Substitutions in a minibinder against phosphoenolpyruvate carboxykinase

Target, phosphoenolpyruvate carboxykinase: MAKKLWSVFTDDLDHCYFTGSPYVERHHIFEGRQGYGPKSENRGFIIPLRYDLHPNGSQFQATAENKQIDNKLKRMAQEYYEEHYGSREDFRQEFGKSYL

Starting binder: NEALIERFSEQLAPYIQRLKELIRRVVEEYPDNPDLRRAVRRVRRRRRRIMRRLGKMYFEAESPGERKLVIALGRENQRFSRRQLRRAVRRAQ

Structure prediction before any mutation:
């Protein structure tokens, strides 16, 4: 059964988490190799971001500041994980590294 | 660091005050409208959540450029909250 996207951080997936812009993509906070995208979907590590802030989006502005914001999103998700699901080592095993 | 928290607060204060004033006017002008009460409650909750998050990001920022971006995001979020509330008022009329 295909799962619809959801987020532990917001009920509003149609507007940018930070700015409120309606021009968004739903960002998987962890994705790439090793299948982290499906893991992000399963845990609700999904956040709507304006196109220029979305790291894997075609319009991503790859400035140092935008990359630093993306890092803060990963830290936010790991904090949530450690508060609700498991230890830092459990997170490292599931997502490959620690951001904290 | 108290200095960073104060700088974050000062840079957003005018925007926060503008939203608080709009909320006050809506509550005053439409005291018995349940849809607008819900909209105000929603705006207040989302604003607090986002400002808390942005404050933490400001404190943890790695560069002045990142801090500047975090402030810009906060200012845009306040504008969004005002637009959201104004739209709800128009629908209630």
């Amino acid at each position: 059964m295909a799962k619809k996207l959801w987020s532990v951080f917001t009920d509003d997936l149609d507007h940018c988490y930070f700015t409120g812009s309606p021009y968004v993509e739903r960002h998987h906070i962890f994705e790439g190799r090793q299948g982290y995208g499906p893991k992000s979907e399963n845990r609700g590590f999904i956040i709507p971001l304006r196109y220029d802030l979305h790291p894997n989006g075609s319009q991503f502005q790859a400035t140092a500041e935008n990359k630093q914001i993306d890092n803060k999103l990963k830290r936010m998700a790991q904090e949530y994980y450690e508060e609700h699901y498991g230890s830092r080592e459990d997170f490292r095993q599931e997502f490959g590294k620690s951001y904290l | 660091n108290e200095a960073l928290i104060e700088r974050f607060s000062e840079q957003l204060a005018p925007y926060i005050q503008r939203l608080k004033e709009l909320i006050r006017r809506v509550v005053e002008e439409y005291p018995d409208n349940p849809d607008l009460r819900r909209a105000v409650r929603r705006v207040r909750r989302r604003r607090r959540r986002i400002m808390r998050r942005l404050g933490k990001m400001y404190f943890e920022a790695e560069s002045p450029g990142e801090r500047k971006l975090v402030i810009a995001l906060g200012r845009e979020n306040q504008r969004f909250s005002r637009r959201q509330l104004r739209r709800a008022v128009r629908r209630a009329q």

All structures and binding effects here are predictions drawn from computer-generated interfaces, and none has been measured.

1. The first substitution is A61→P, in a binder loop where the alanine only grazes target K72. Against the parent sequence, meaning the best design so far, the variant loses heavily on predicted affinity. P61 makes the same faint contact, but binder E62 trades its salt bridge with target K72 for one with target R75. Proline restricts the backbone and may force the loop into a less suitable shape. A61 stays.

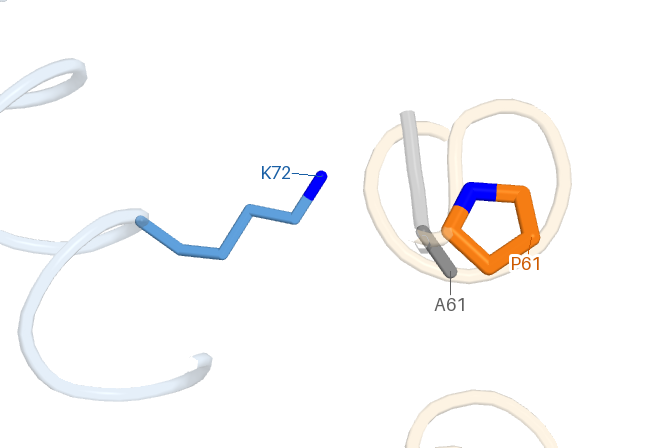
A61→P beside target K72, with the old side chain in gray, the new one in orange and target residues in blue. These views use one predicted model apiece and draw its polar contacts as dashes; the discussion ignores those that don't recur across predictions.

2. A61→N puts a polar amide at the same loop position, at the fringe of target K72. With it installed, the design is predicted to be a far inferior binder. The model cannot place the variant reliably, so no contacts explain the loss. Taken with the proline result, this suggests that the loop is best served by the small alanine, which is kept.

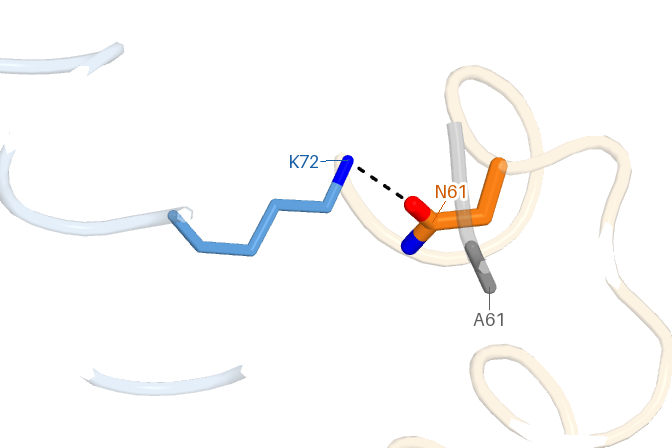
A61→N shown with target K72.

3. E62→D shortens a binder loop residue that rests against target Q68 and forms a salt bridge with target K72. Given this change, the variant is expected to roughly equal the parent sequence in binding the target. D62 preserves both interactions, so the negative charge probably matters more here than the length of the side chain. With no clear gain, E62 remains.

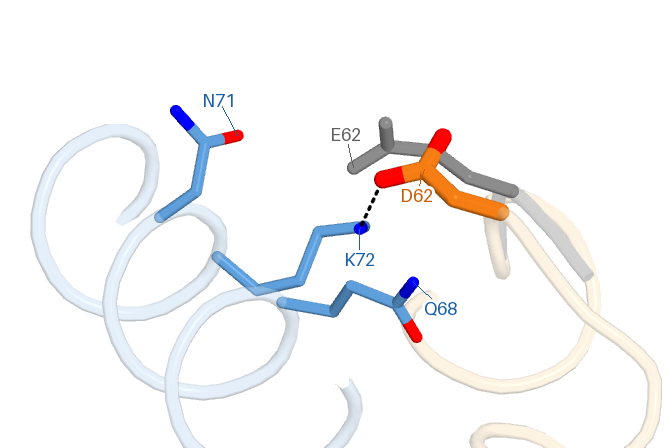
E62→D with target Q68, N71 and K72.

4. E76→K reverses a charge on binder helix 3, where the glutamate lies against target T19 and pairs with target R50. The variant loses to the parent sequence on modelled affinity by a wide margin. K76 still touches T19 but now brings a positive charge close to R50, and binder R53 loses its salt bridge to target E79. Turning attraction into repulsion is the likely cost, and E76 is retained.

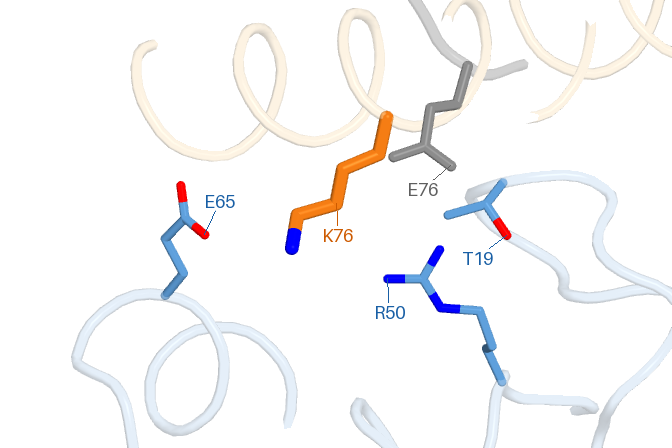
E76→K with target T19, R50 and E65.

5. R46→Y replaces an arginine on binder helix 2 that just reaches target D12. With tyrosine in place, the design is computed to be a much poorer binder, and no dependable bound arrangement emerges. The light original contact hardly explains so large an effect, although charges attract over a distance and a neutral ring would forfeit any pull toward D12. R46 stays.

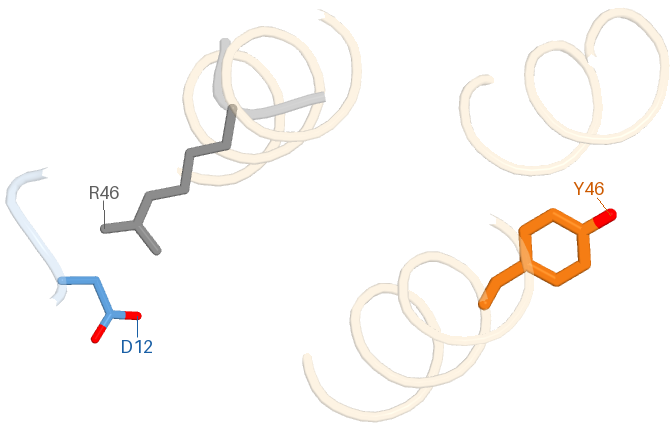
R46→Y near target D12, with the variant laid onto the parent's pose.

6. L69→R changes a leucine on binder helix 3 that sits against target E65 and I69. The variant is expected to surpass the parent sequence in binding the target. R69 keeps that packing and adds a salt bridge to target D52 and a hydrogen bond to target N66. Arginine's hydrocarbon stem can stand in for leucine while its tip reaches polar partners, a benefit that apparently outweighs the nearby positive charge of target R50. This variant becomes the parent sequence.

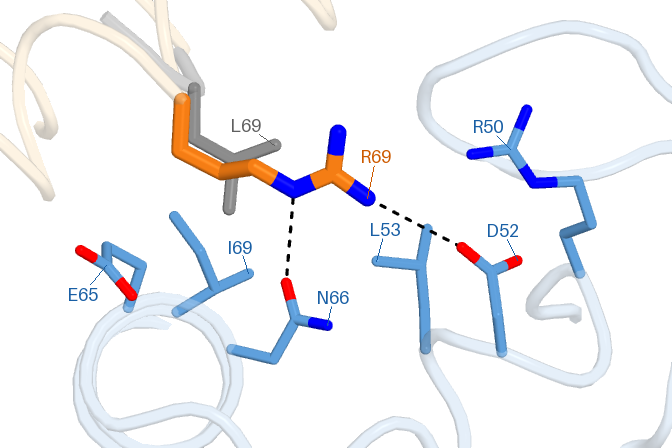
L69→R among target R50, D52, E65, N66 and I69.

7. V70→R alters the next residue on binder helix 3, a valine in faint contact with target I69. Against the new parent sequence, the variant loses badly on predicted affinity. Its placement on the target is uncertain, but a long, charged side chain may have neither room nor a partner beside the hydrophobic I69. V70 is kept.

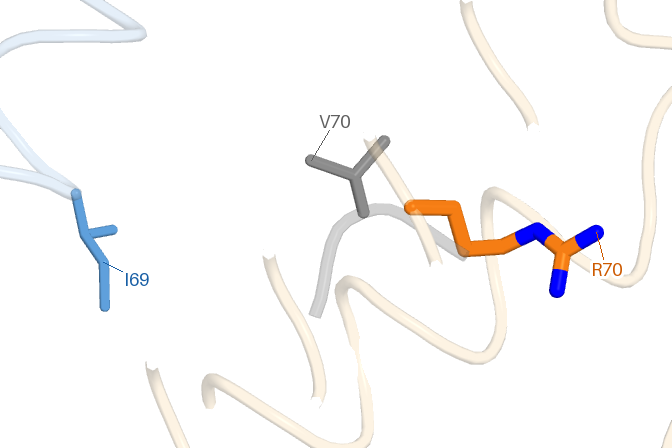
V70→R beside target I69.

8. E66→D shortens a glutamate on binder helix 3 that leans on target Q68 and forms a salt bridge with target K72. With aspartate installed, the binder is predicted to be far weaker, and the model settles on no trustworthy complex. The charge is unchanged, so the cause may be lost reach or aspartate's poorer fit in a helix. The same swap is tolerated at binder loop position 62, which shows how much the setting matters. E66 remains.

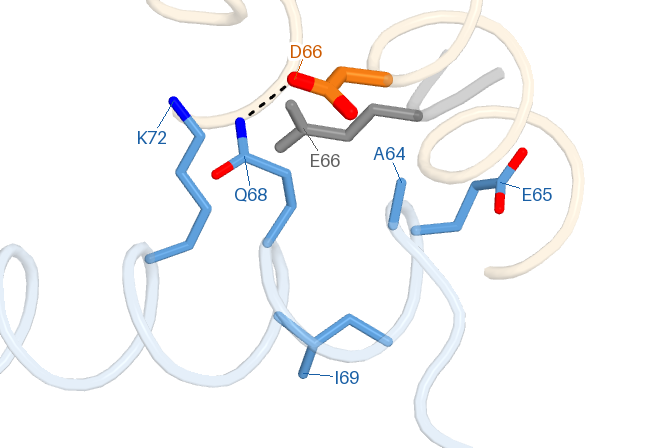
E66→D with target E65, Q68, I69 and K72.

9. M57→R introduces a charge on binder helix 2, where methionine nestles among target F18, I69 and K72. Given this substitution, the variant is expected to fall far short of the parent sequence in binding. There is no reliable structure to inspect, but burying a positive charge among hydrophobic groups and beside a lysine is probably costly. M57 stays.

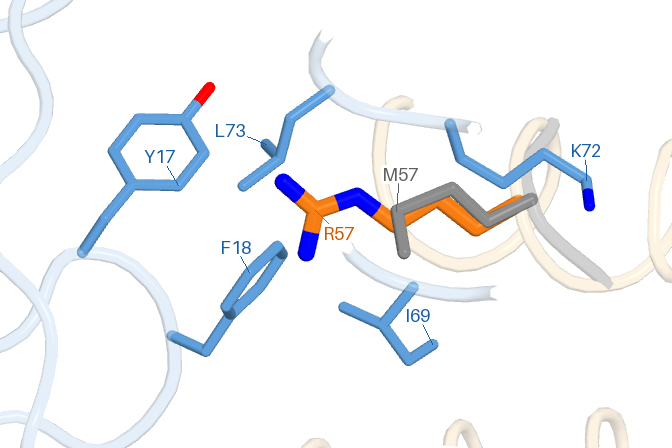
M57→R near target F18, I69 and K72, with the variant overlaid on the parent's pose.

10. G65→N adds a side chain on binder helix 3, where glycine only brushes target E65. The variant roughly ties with the parent sequence on computed affinity. N65 engages E65 no more than glycine does, so the amide seems to find nothing useful to do. G65 is retained.

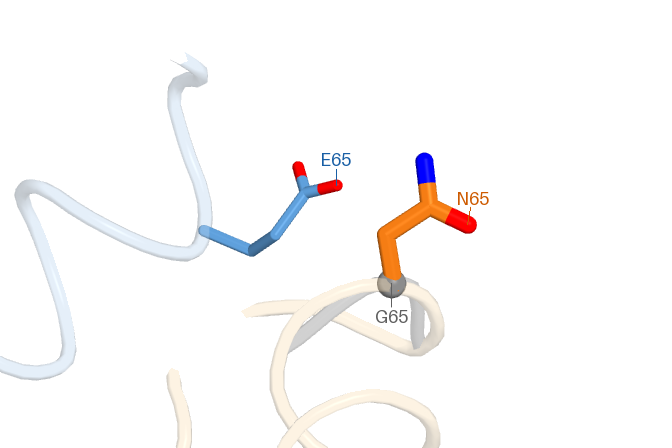
G65→N beside target E65.

11. F80→Y adds a hydroxyl to a ring on binder helix 3 that rests on target H15 and G20. With tyrosine installed, the design is predicted to be a superior binder. Y80 lies along target loop residues T19, G20, S21 and P22, while target H15 gains a hydrogen bond from binder R46. No hydrogen bond appears for the hydroxyl itself, so the benefit may come from broader coverage of the loop and the new role of R46. This variant, which also carries R69, becomes the parent sequence.

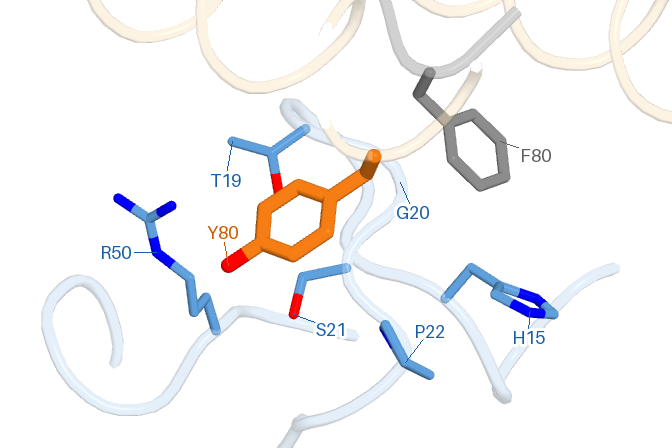
F80→Y with target H15, T19, G20, S21 and P22.

12. E60→Q neutralizes a residue on binder helix 2 that, in the current parent sequence, scarcely meets target K72. Against that parent, the variant loses on predicted affinity. Q60 sits more fully against K72, but binder R46 leaves target H15 for the backbone of target C16, and a salt bridge between binder R49 and target D11 disappears. These distant changes, or weaker attraction to K72, may account for the loss. E60 stays.

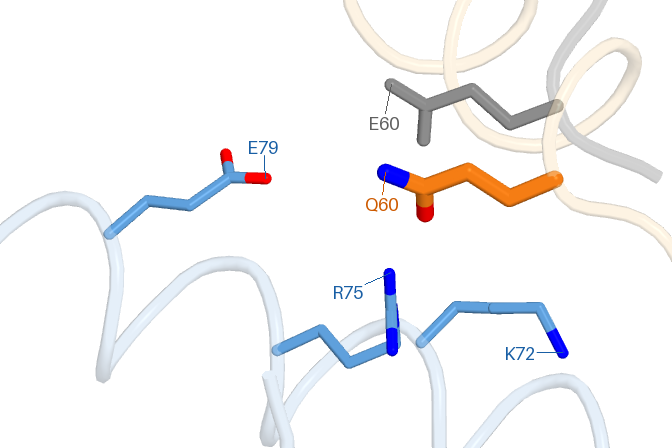
E60→Q with target K72, R75 and E79.

13. M57→F places an aromatic ring where the binder's methionine contacts target F18, I69 and K72. With phenylalanine there, the design is modelled as a roughly equivalent binder. F57 keeps those contacts and extends to target L73 and M76, while binder R53 loses its packing against F18. The site seems to accept either hydrophobic residue, unlike arginine, and the gains and losses may cancel. M57 is kept.

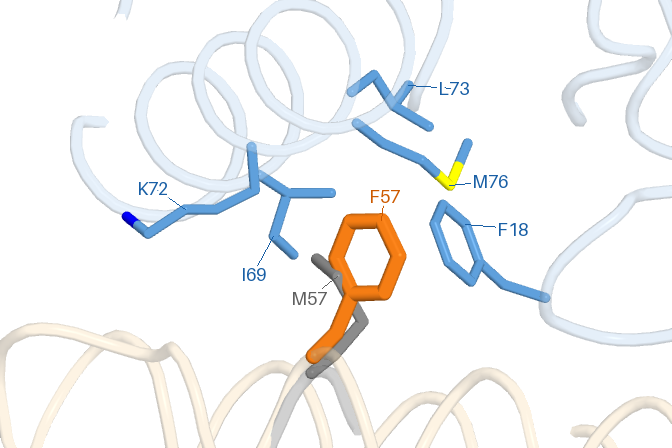
M57→F among target F18, I69, K72, L73 and M76.

14. R53→L replaces an arginine on binder helix 2 that lies across target Y17 and F18 and hydrogen-bonds to the Y17 backbone. The variant is expected to bind far less well than the parent sequence. The binder shifts on the target, bringing L53 against target F18, K72 and L73. Binder R42 gains a salt bridge to target D11, but binder R46 loses its hold on target D12 and H15. The hydrogen bond to Y17, which leucine's side chain cannot make, probably helps align the helix. R53 remains.

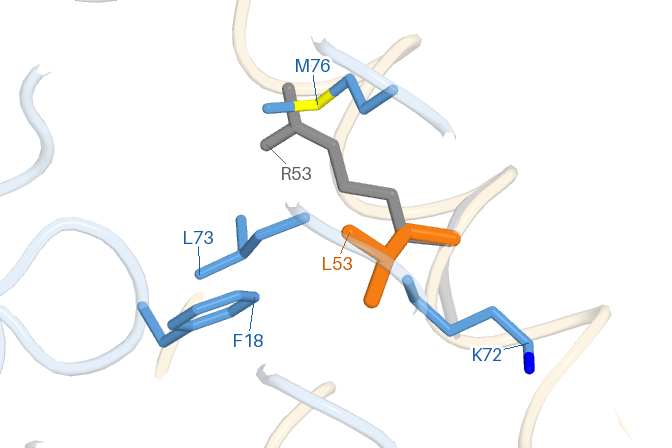
R53→L with target F18, K72, L73 and M76, with the old binder laid onto the new pose.

15. G65→N returns, now in a binder that carries Y80, with the glycine still just skimming target E65. Against this parent sequence, the variant loses on computed affinity. N65 again makes little contact, and binder R46 and R49 lose their links to target H15 and D11, respectively. Nothing local explains the difference from the earlier tie, so the effect may depend on the surrounding sequence. G65 stays.

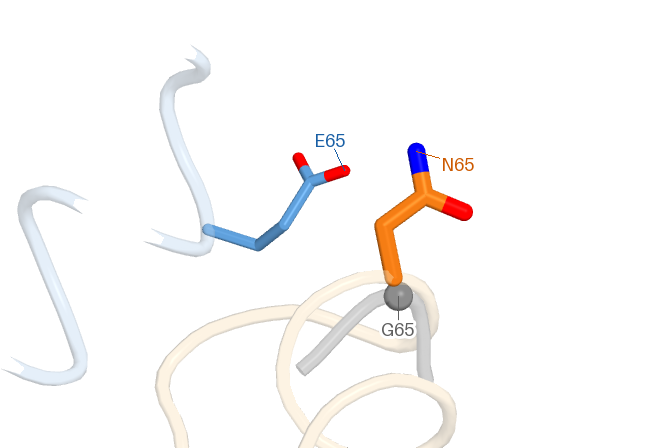
G65→N shown with target E65.

16. Y80→M swaps the binder's ring along target T19, G20, S21 and P22 for a flexible chain. With methionine installed, the binder is predicted to be about as good. M80 covers the same stretch except T19. Binder N77 loses its hydrogen bond to the T19 backbone, while binder Q84 gains one to the G20 backbone. Tyrosine and methionine both reach S21 and P22, which phenylalanine does not, so that reach may matter more than aromaticity. Y80 is retained.

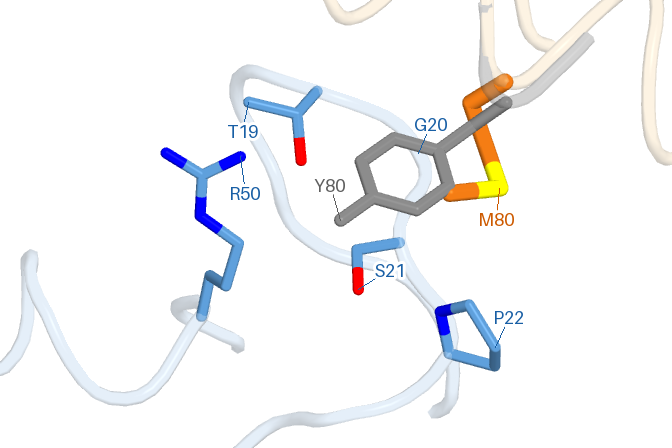
Y80→M along target T19, G20, S21 and P22.

17. E76→R revisits the binder glutamate that touches target T19 and forms a salt bridge with target R50. Given arginine here, the variant is expected to fall well below the parent sequence in binding, and its bound position is unresolved. Lysine causes a large loss at this position too, which supports the inference that a positive charge facing R50 is the problem. E76 stays.

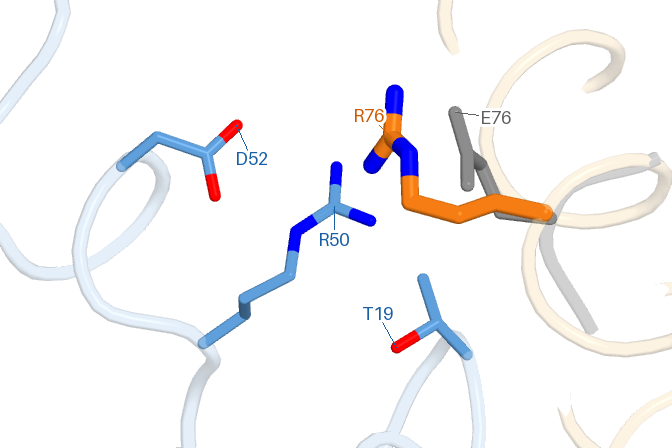
E76→R near target T19, R50 and D52, with the variant superposed on the parent's pose.

18. L73→Y enlarges a residue on binder helix 3 that is tucked against target F18, T19 and L53. Against the parent sequence, the variant loses heavily on predicted affinity. Y73 keeps those neighbors, reaches target I69 and hydrogen-bonds to target E65. However, binder I50 comes away from F18 and T19, and binder R53 from F18. The bulky ring may wedge helix 2 off the target, costing more than its new contacts return. L73 is kept.

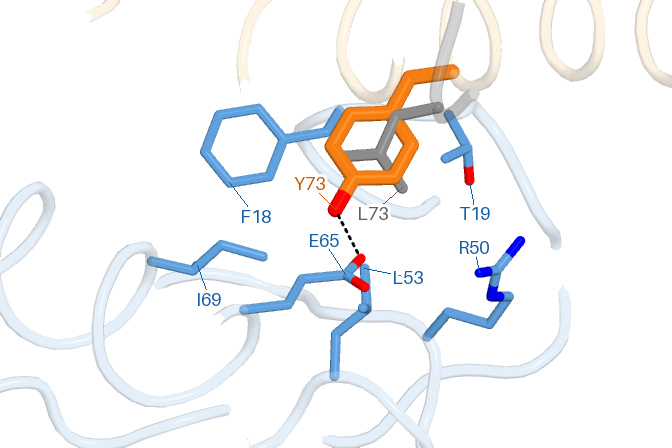
L73→Y among target F18, T19, L53, E65 and I69.

The best design overall is variant 11, which carries L69→R and F80→Y and is predicted to bind far better than the starting binder, through a confidently modelled interface.

Final binder: NEALIERFSEQLAPYIQRLKELIRRVVEEYPDNPDLRRAVRRVRRRRRRIMRRLGKMYFEAESPGERKRVIALGRENQRYSRRQLRRAVRRAQ

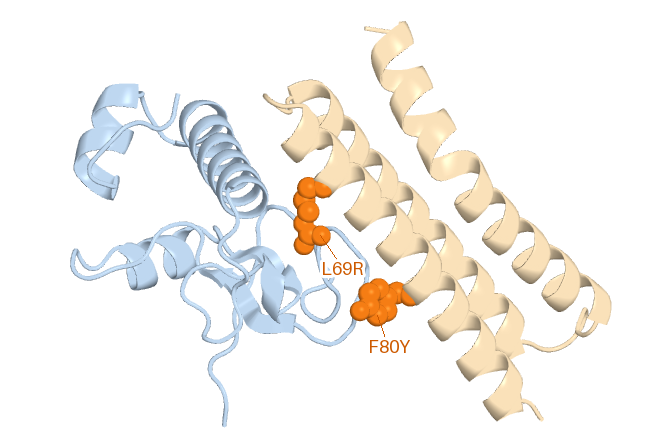
The final complex, with the target in pale blue, the binder in pale orange and the substituted side chains R69 and Y80 as orange spheres.

The predictions favor a binder that surrounds target F18 with hydrophobic side chains, here binder I50, L54, M57 and L73. Binder position 57 accepts methionine or phenylalanine, whereas position 73 does much better with leucine than with tyrosine. Along the same target loop, binder R53 and N77 hydrogen-bond to the backbone of target Y17 and T19, respectively, and binder position 80 suits a tyrosine or methionine that reaches target S21 and P22.

Around this core, the predictions favor complementary charges. Binder R46, R49 and R69 meet target D12, D11 and D52, respectively, while binder E76 meets target R50. Binder positions 62 and 66 both pair with target K72, with either acid serving at 62 but glutamate preferred at 66. The changes to avoid in the binder are positive charge at 57, 70 or 76, loss of arginine at 46 or 53, glutamine at 60, and proline or asparagine at 61. Asparagine at 65 is neutral at best.